Nanobody variants against a Uma2 family endonuclease

The target is a Uma2 family endonuclease from Chloroflexota, or possibly one domain of it. The site spans a helix, nearby loops and several strands, and mixes hydrophobic, polar and charged side chains.

Target sequence: MEVIMAVPELTIAKTKTASRWYPPPQGEWTYEDYLHLPDDGLRYEVIGGNLYMSPAPRPKHQKILLKLIAVLYDFVYGQELGEIYHAPIDVILPEQAAPVQPDLLYIPHANLEIVGETNIEGTPDLIVEVLSPGNATHDQITKFQAYAQSGVKEYWIVDGEAGVIDVFVLRGRAYAPLGRFTADEIVASEVLPALQVKVSDICAA

Starting nanobody (VHH): QLQLVESGGGLVQAGGSMRLSCAASRNTDYYFVGWHRQAPGKQRELVAKILLRFTAYADSVKGRFTISRDNTKNTVYLQMNSLKVEDTAVYYCAATDISTLEEYWGQGTQVTVSS

Predicted starting complex, target first:
Amino acid sequence: MEVIMAVPELTIAKTKTASRWYPPPQGEWTYEDYLHLPDDGLRYEVIGGNLYMSPAPRPKHQKILLKLIAVLYDFVYGQELGEIYHAPIDVILPEQAAPVQPDLLYIPHANLEIVGETNIEGTPDLIVEVLSPGNATHDQITKFQAYAQSGVKEYWIVDGEAGVIDVFVLRGRAYAPLGRFTADEIVASEVLPALQVKVSDICAA
Amino acid sequence: QLQLVESGGGLVQAGGSMRLSCAASRNTDYYFVGWHRQAPGKQRELVAKILLRFTAYADSVKGRFTISRDNTKNTVYLQMNSLKVEDTAVYYCAATDISTLEEYWGQGTQVTVSS
């Protein structure tokens, strides 16, 4: 779904001055344009020059995310592997997106140079997205391709409604499926190979 | 070798509905599967695409067309509602392997919308 339909109702300024900003047309959005967006409580992303808006997450989405954060926090910090972050957070994927806001991401110690003071500029090793019913069709194909082209080594798509976690791993220029996990299955991960995540523990909330 | 066979085309009056089917020789979960169309004298254009359960549509068909998948039959559908004369075209099913990026195409099915 193209978010521009909602963005035209966003009127930032009506009076022309030398310093006034105007929303650009779809295809022409930049991170600088993104920084002019109002603080209205909505989540915005810019992928391939297109602006996307996400509705507020529902309680089920938040609960699934919380469980994932807890499991990854314990594992990543308990093994001293790197850092995790969760939305809201700006991640700039050079040439692909400025920004995306992944629900959850992992950056190993060797890659922490991408973490800046105000945003992340570079490619996390793992991105996890938790689907919401309101944006289940929101350009997930575009994100899938952008993450692969940016070099995100592993990508999880978590569908709480279906009780499914799909894991994709980067092979050259494209993703290959590592697996589709349901019920009492343990999610396989190449980036975090000893991680123990049972799908039902995450999705059965 | 993935094979794709389209069916369901034909003649329909404007305002009517029609469903196209794309039967695949095997499961297409890990393919970008799309419907494309080509009207006489025009360039082929993407109409709708699906990957897993994710869908996207061309602006000209949003709200009127729905792409869906039935994995038990290895079939992708395009439900076309509120058809317009300008929807008249040959409709092609295409699939792109997400890993190898190899493309496979069907032979096409004619859709004609009469006024």
């Amino acid at each position: 779904m193209e978010v521009i339909m909602a963005v035209p109702e966003l009127t930032i300024a009506k009076t022309k001055t030398a310093s006034r900003w105007y929303p650009p047309p779809q295809g022409e959005w930049t991170y600088e344009d993104y920084l002019h967006l109002p603080d209205d409580g909505l989540r915005y992303e810019v992928i391939g020059g297109n602006l996307y808006m996400s509705p507020a997450p529902r309680p089920k989405h938040q609960k699934i995310l919380l469980k994932l954060i807890a499991v990854l926090y314990d594992f990543v910090y308990g093994q001293e592997l790197g850092e995790i972050y969760h939305a809201p957070i700006d991640v700039i994927l050079p040439e692909q997106a400025a920004p995306v806001q992944p629900d959850l991401l992992y950056i190993p110690h060797a890659n922490l140079e991408i973490v800046g003071e105000t945003n992340i500029e570079g490619t996390p090793d793992l991105i996890v997205e938790v689907l919401s019913p309101g944006n289940a069709t929101h350009d997930q194909i575009t994100k899938f391709q952008a993450y692969a082209q940016s070099g995100v080594k592993e990508y999880w798509i978590v569908d709480g409604e279906a009780g499914v976690i799909d894991v994709f791993v980067l092979r050259g220029r494209a993703y290959a499926p590592l697996g589709r996990f349901t019920a009492d299955e343990i999610v396989a991960s190449e980036v975090l190979p000893a991680l123990q995540v049972k799908v039902s523990d995450i999705c059965a909330a | 070798q993935l094979q794709l066979v389209e069916s369901g085309g034909g003649l329909v009056q404007a305002g009517g509905s029609m469903r196209l089917s794309c039967a695949a020789s095997r499961n297409t979960d890990y393919y970008f599967v799309g419907w494309h169309r080509q009207a006489p004298g025009k360039q082929r254009e993407l109409v709708a695409k699906i990957l897993l359960r994710f869908t996207a549509y061309a602006d000209s068909v949003k709200g009127r067309f729905t792409i869906s998948r039935d994995n038990t039959k290895n079939t992708v559908y395009l439900q076309m509602n509120s058809l317009k004369v300008e929807d008249t075209a040959v409709y092609y099913c295409a699939a792109t392997d997400i890993s190898t990026l190899e493309e496979y195409w069907g032979q096409g099915t004619q859709v004609t919308v009469s006024s």

All structures and outcomes here are predictions from a structural model, plausible but never checked by experiment. Residues are numbered sequentially along each chain, not by an antibody scheme. Each step edits the incumbent, the best design so far, and is compared with it.

1. Q: Binder T55 in CDR2 grazes the target's T137 and I141. What does T55→Y do? A: It comes out behind in the prediction and is dropped. Tyrosine brushes the same residues and target H138, so the larger ring seems to add bulk without useful packing.

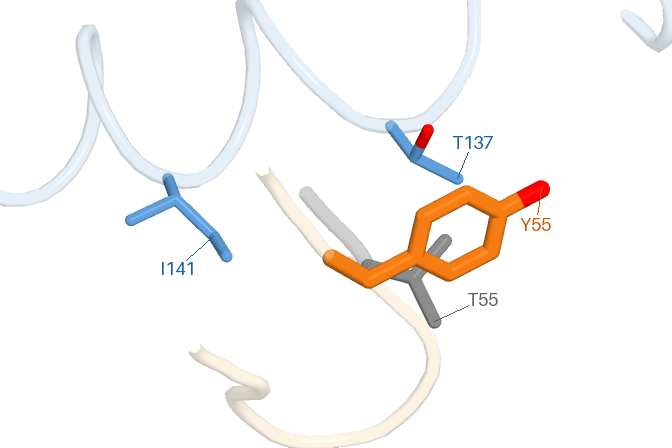
T55→Y, with the old side chain gray, the new one orange, and target T137 and I141 blue. Dashes in these pictures mark polar contacts in a single prediction; the description keeps to bonds found in a majority of the models.

2. Q: In CDR1, Y30 rests against target F168 and P177. How does Y30→I fare? A: It is far inferior by the score, and the starting design stays. The variant has no reliable predicted placement on the target. A short, branched side chain probably cannot cover the phenylalanine and proline rings as tyrosine does.

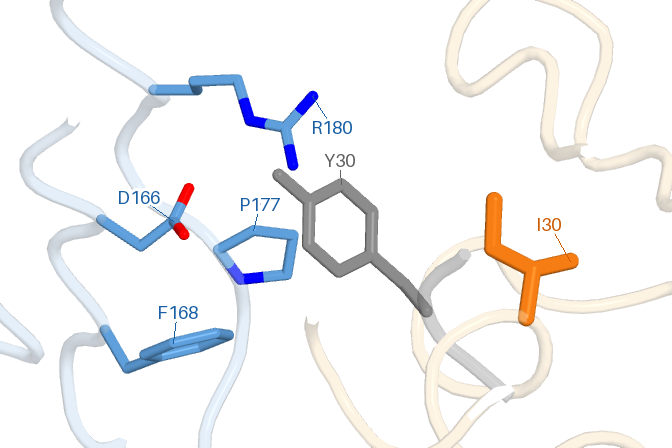
Y30→I beside target F168 and P177.

3. Q: L52 in CDR2 lightly touches target D166, F168 and R180. What follows from L52→Y? A: The edit is expected to reduce affinity greatly, so leucine remains. The model finds no convincing complex, perhaps because this position has too little room for an aromatic ring.

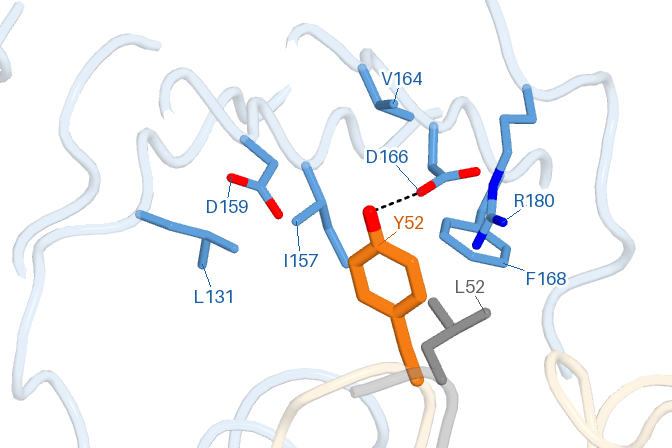
L52→Y among target residues including D166, F168 and R180.

4. Q: Binder Y30 lies on target F168 and P177, while binder L52 skims target D166, F168 and R180. What happens with Y30→L and L52→V together? A: The pair falls far behind in the prediction and is set aside. How this variant would sit is uncertain. Both side chains shrink, which may thin the packing around target F168, but their effects cannot be separated here.

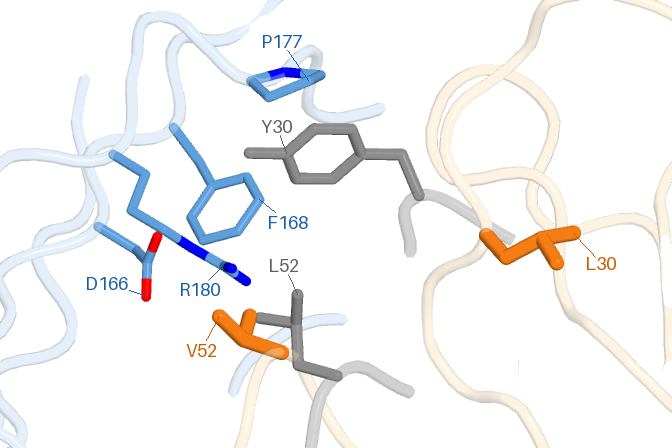
Y30→L and L52→V with target D166, F168, P177 and R180.

5. Q: R53 in CDR2 forms a salt bridge with target D159. What is the effect of R53→E? A: A large reduction in affinity is expected, and the incumbent stands. No dependable binding arrangement emerges. Reversing the charge likely replaces attraction to the aspartate with repulsion.

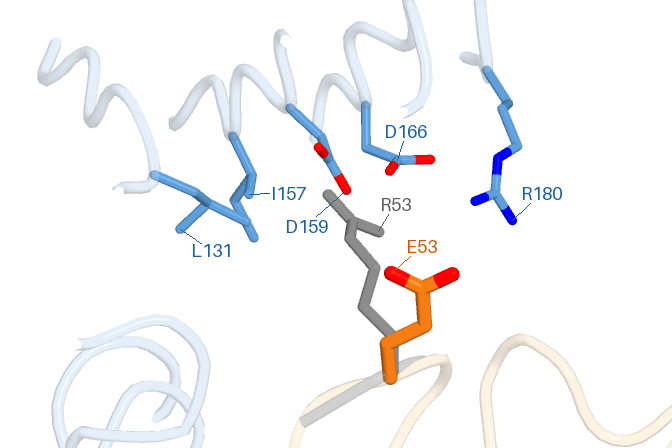
R53→E, overlaid on the earlier design's pose, near target D159, D166 and R180.

6. Q: Binder R53 pairs with target D159, whereas L101 in CDR3 has no consistent partner. What about R53→L with L101→D? A: By the score this variant is far inferior, and neither edit is kept. The model cannot place it with confidence. Leucine cannot form the salt bridge, which is a plausible cause, though the new aspartate may contribute.

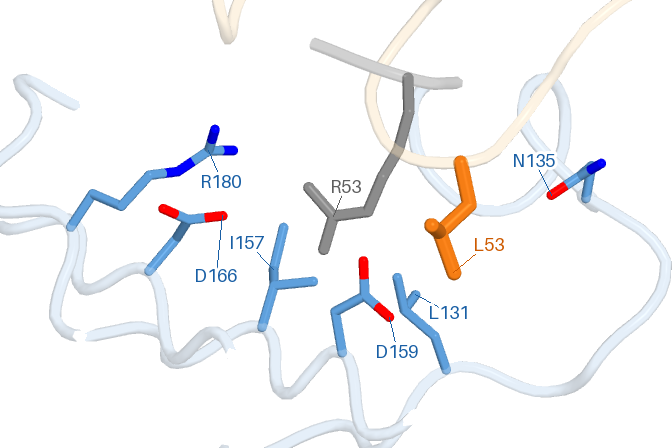
R53→L near target L131, I157 and D159.

7. Q: How does R53→K compare, given the arginine's salt bridge to target D159? A: It comes out ahead in the prediction and becomes the incumbent. Lysine makes the same bridge. Its smaller charged tip may fit more easily, but the contacts alone do not explain the gain.

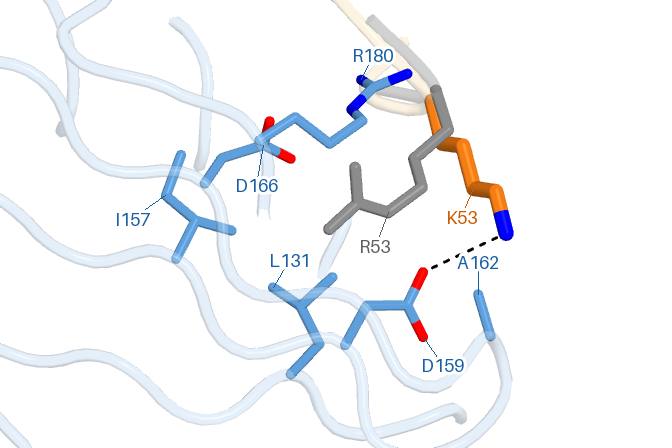
R53→K with target D159 and neighbours including I157 and A162.

8. Q: S99 in CDR3 hydrogen-bonds to the backbone of target Y175 and sits against A176. Where does S99→L leave the design? A: Far behind in the prediction, so serine is retained. No trustworthy pose is found. Leucine lacks the hydroxyl, and its branched bulk may fit poorly against this strand, but the cause is unclear.

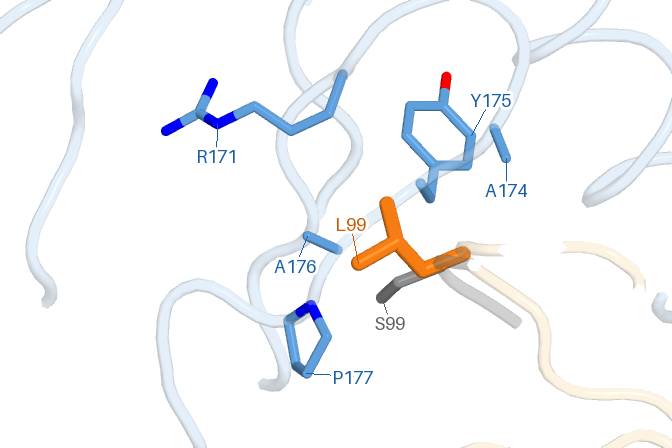
S99→L alongside target Y175, A176 and P177.

9. Q: A56 in CDR2 only just reaches target I141. What comes of A56→M? A: It is expected to reduce affinity sharply and is discarded. Methionine packs against I141, and binder Y30 gains a hydrogen bond to target D166. These apparently useful contacts leave the loss unexplained, and show that added contact need not improve a design.

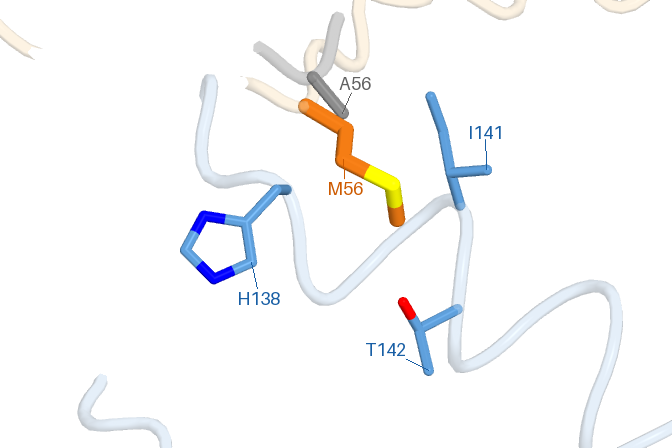
A56→M next to target H138, I141 and T142.

10. Q: In the incumbent carrying K53, binder T55 brushes target H138 and I141. What does T55→Y do in this setting? A: The result is far inferior by the score, and threonine stays. Tyrosine now leans on target A136 and hydrogen-bonds to its backbone. That does not account for the drop, though this step and step 1 suggest the ring is awkward to accommodate.

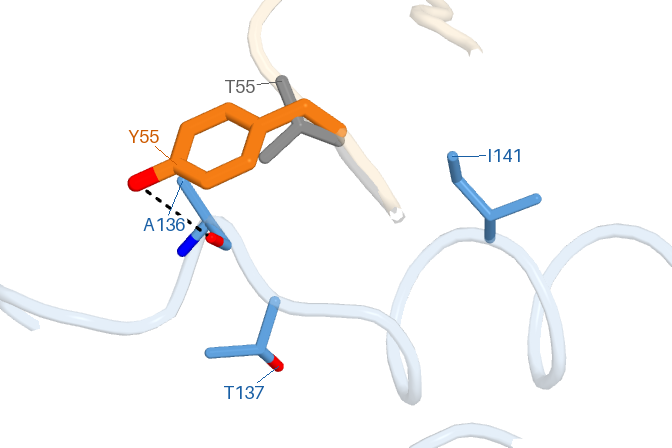
T55→Y with target A136, T137 and I141.

11. Q: L51 in CDR2 nestles against I141 and F144 on the target's helix. How does L51→F turn out? A: It is expected to enhance affinity and joins K53 in the incumbent. Phenylalanine keeps both contacts and also reaches target F168, while binder K49 gains a salt bridge to target D139. The ring probably fills the hydrophobic space between helix and strand more completely.

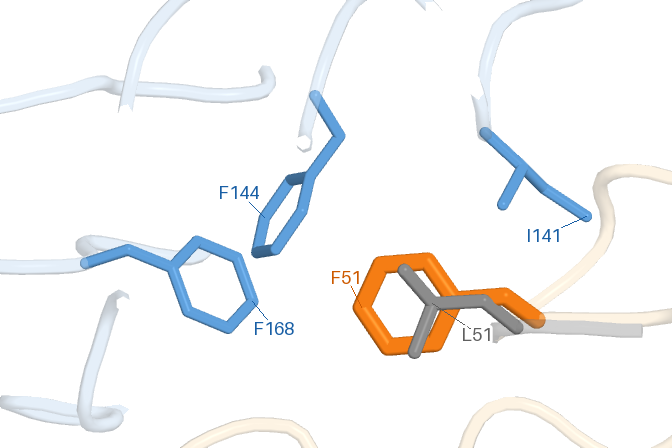
L51→F amid target I141, F144 and F168.

12. Q: Binder L101 now packs against target A174. What changes with L101→K? A: The variant is inferior by the score and goes no further. Lysine makes only glancing contact with A174, although binder Y30 gains a hydrogen bond to target D166. The alanine's methyl group likely suits a nonpolar neighbour better than a charged one.

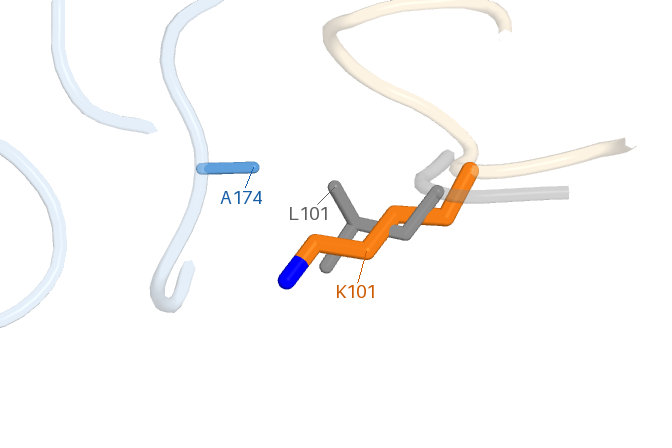
L101→K beside target A174.

13. Q: D29 in CDR1 has faint contact with target R180, and binder A56 now rests on target D139. What do D29→E and A56→E do together? A: They come out ahead in the prediction, and both are carried forward. E29 forms a salt bridge with R180, probably thanks to its longer reach. E56 lies against target H138 and I141, and hydrogen-bonds to the backbone of I141 and T142 and to the T142 side chain. Binder K49 loses its bridge to target D139. The new polar contacts seem to outweigh that loss, but neither edit can be credited alone.

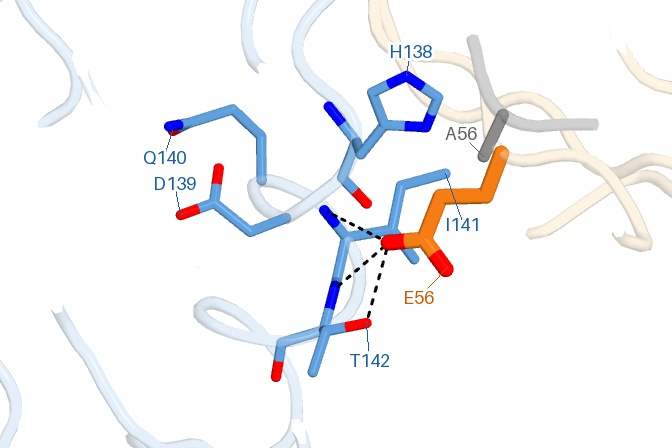
A56→E with the target stretch from H138 to T142.

14. Q: Binder K53 holds the salt bridge to target D159. What is the outcome of K53→T? A: Affinity is expected to fall, so lysine stays. Threonine makes no lasting contact with the target. Short and uncharged, it presumably cannot replace the attraction to the aspartate.

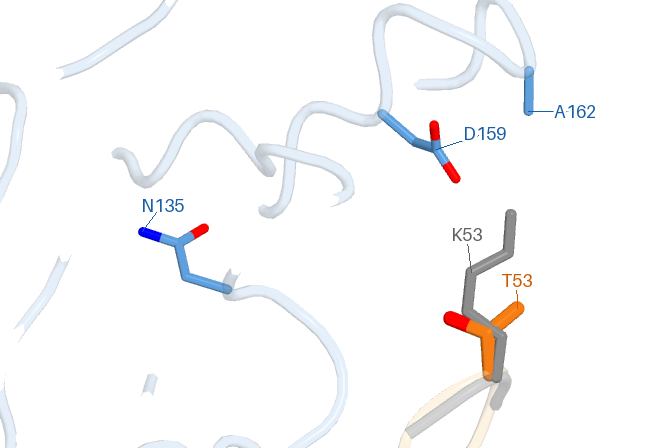
K53→T near target N135, D159 and A162.

15. Q: Binder Y30 still covers target F168 and P177. How does Y30→L fare on its own? A: It finishes behind the incumbent in the prediction and is not adopted. Leucine keeps P177 but loses F168, and binder S99 no longer packs against target A176. Together with step 2, this suggests that an aromatic ring spans the patch better than an aliphatic side chain.

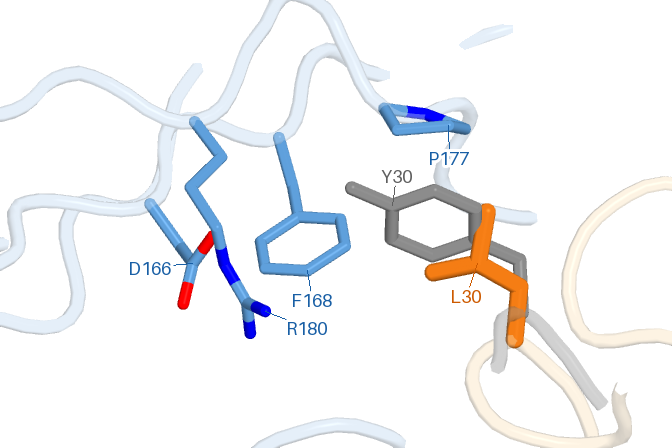
Y30→L with target D166, F168, P177 and R180.

16. Q: Binder S99 contacts target A176 and hydrogen-bonds to the Y175 backbone. What does S99→K bring? A: The two designs are about level by the score, and the incumbent is unchanged. Lysine gives up the hydrogen bond but lies along target A176 and P177, so the added packing may compensate.

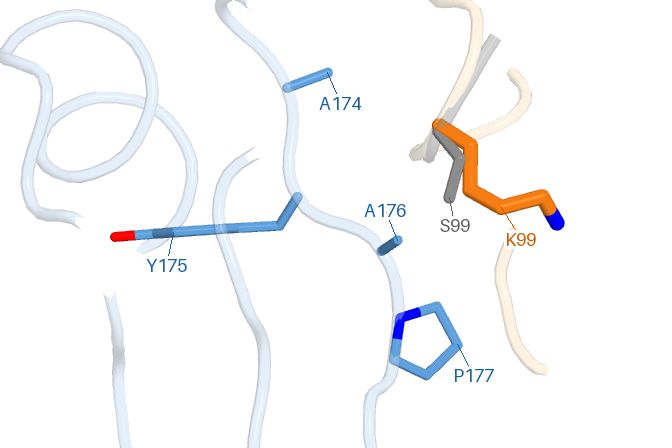
S99→K along the target strand from A174 to P177.

17. Q: What if the same serine, bonded to the backbone of target Y175 and touching A176, undergoes S99→M? A: Predicted affinity is essentially unchanged, and serine again remains. Methionine also rests on target A176 and P177 without the hydrogen bond. Flexible, unbranched chains may settle here more easily than leucine, although leucine is tested only on an earlier incumbent.

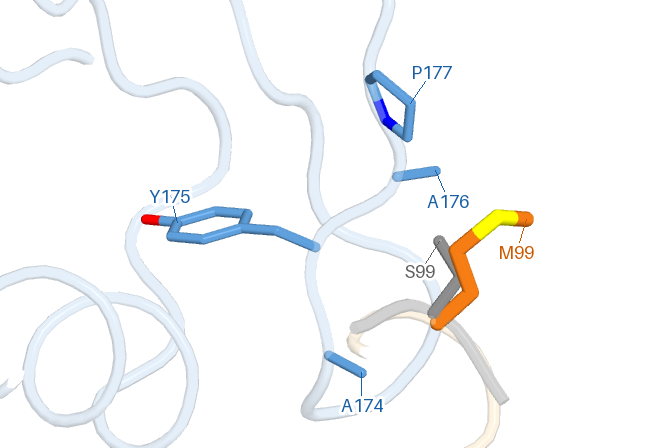
S99→M beside target A174, Y175, A176 and P177.

The best design overall is the incumbent from step 13, carrying D29→E, L51→F, R53→K and A56→E. It is far superior to the start by the score, and its interface is predicted with confidence.

Final sequence: QLQLVESGGGLVQAGGSMRLSCAASRNTEYYFVGWHRQAPGKQRELVAKIFLKFTEYADSVKGRFTISRDNTKNTVYLQMNSLKVEDTAVYYCAATDISTLEEYWGQGTQVTVSS

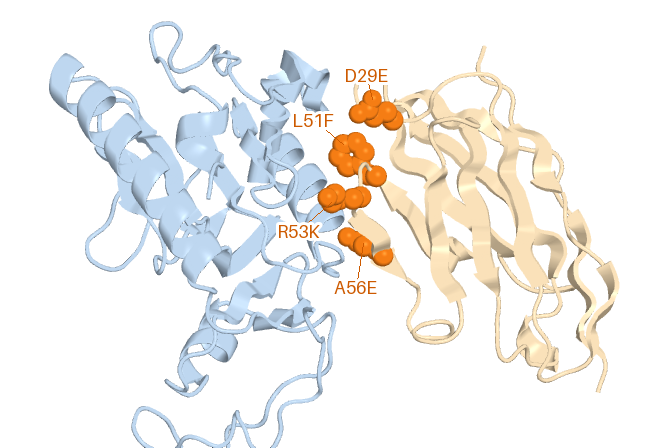
The whole final complex, with the target pale blue, the binder pale orange and side chains that differ from the start as orange spheres.

Against this target, the predictions favor an aromatic centre over the hydrophobic surface of helix and strands. Binder Y30 covers target F168 and P177, and binder F51 spans target I141, F144 and F168. Binder F32 packs against the helix, and F54 against target L131, Q140, I141 and I157, though neither is varied here. Binder L52 and I98 add contact with target F168, and leucine is preferred to lysine at binder position 101, beside target A174.

Around that centre, they favor polar side chains long enough to reach their partners. Binder position 53 does best with a positive charge facing target D159, lysine ahead of arginine. Glutamates at binder positions 29 and 56 are favored as a pair, one meeting target R180 and the other hydrogen-bonding at target I141 and T142. Binder position 99 accepts serine, lysine or methionine. The binder edits that the predictions argue against are aliphatic replacements at 30, tyrosine at 52 or 55, loss of the positive charge at 53, methionine at 56 and leucine at 99.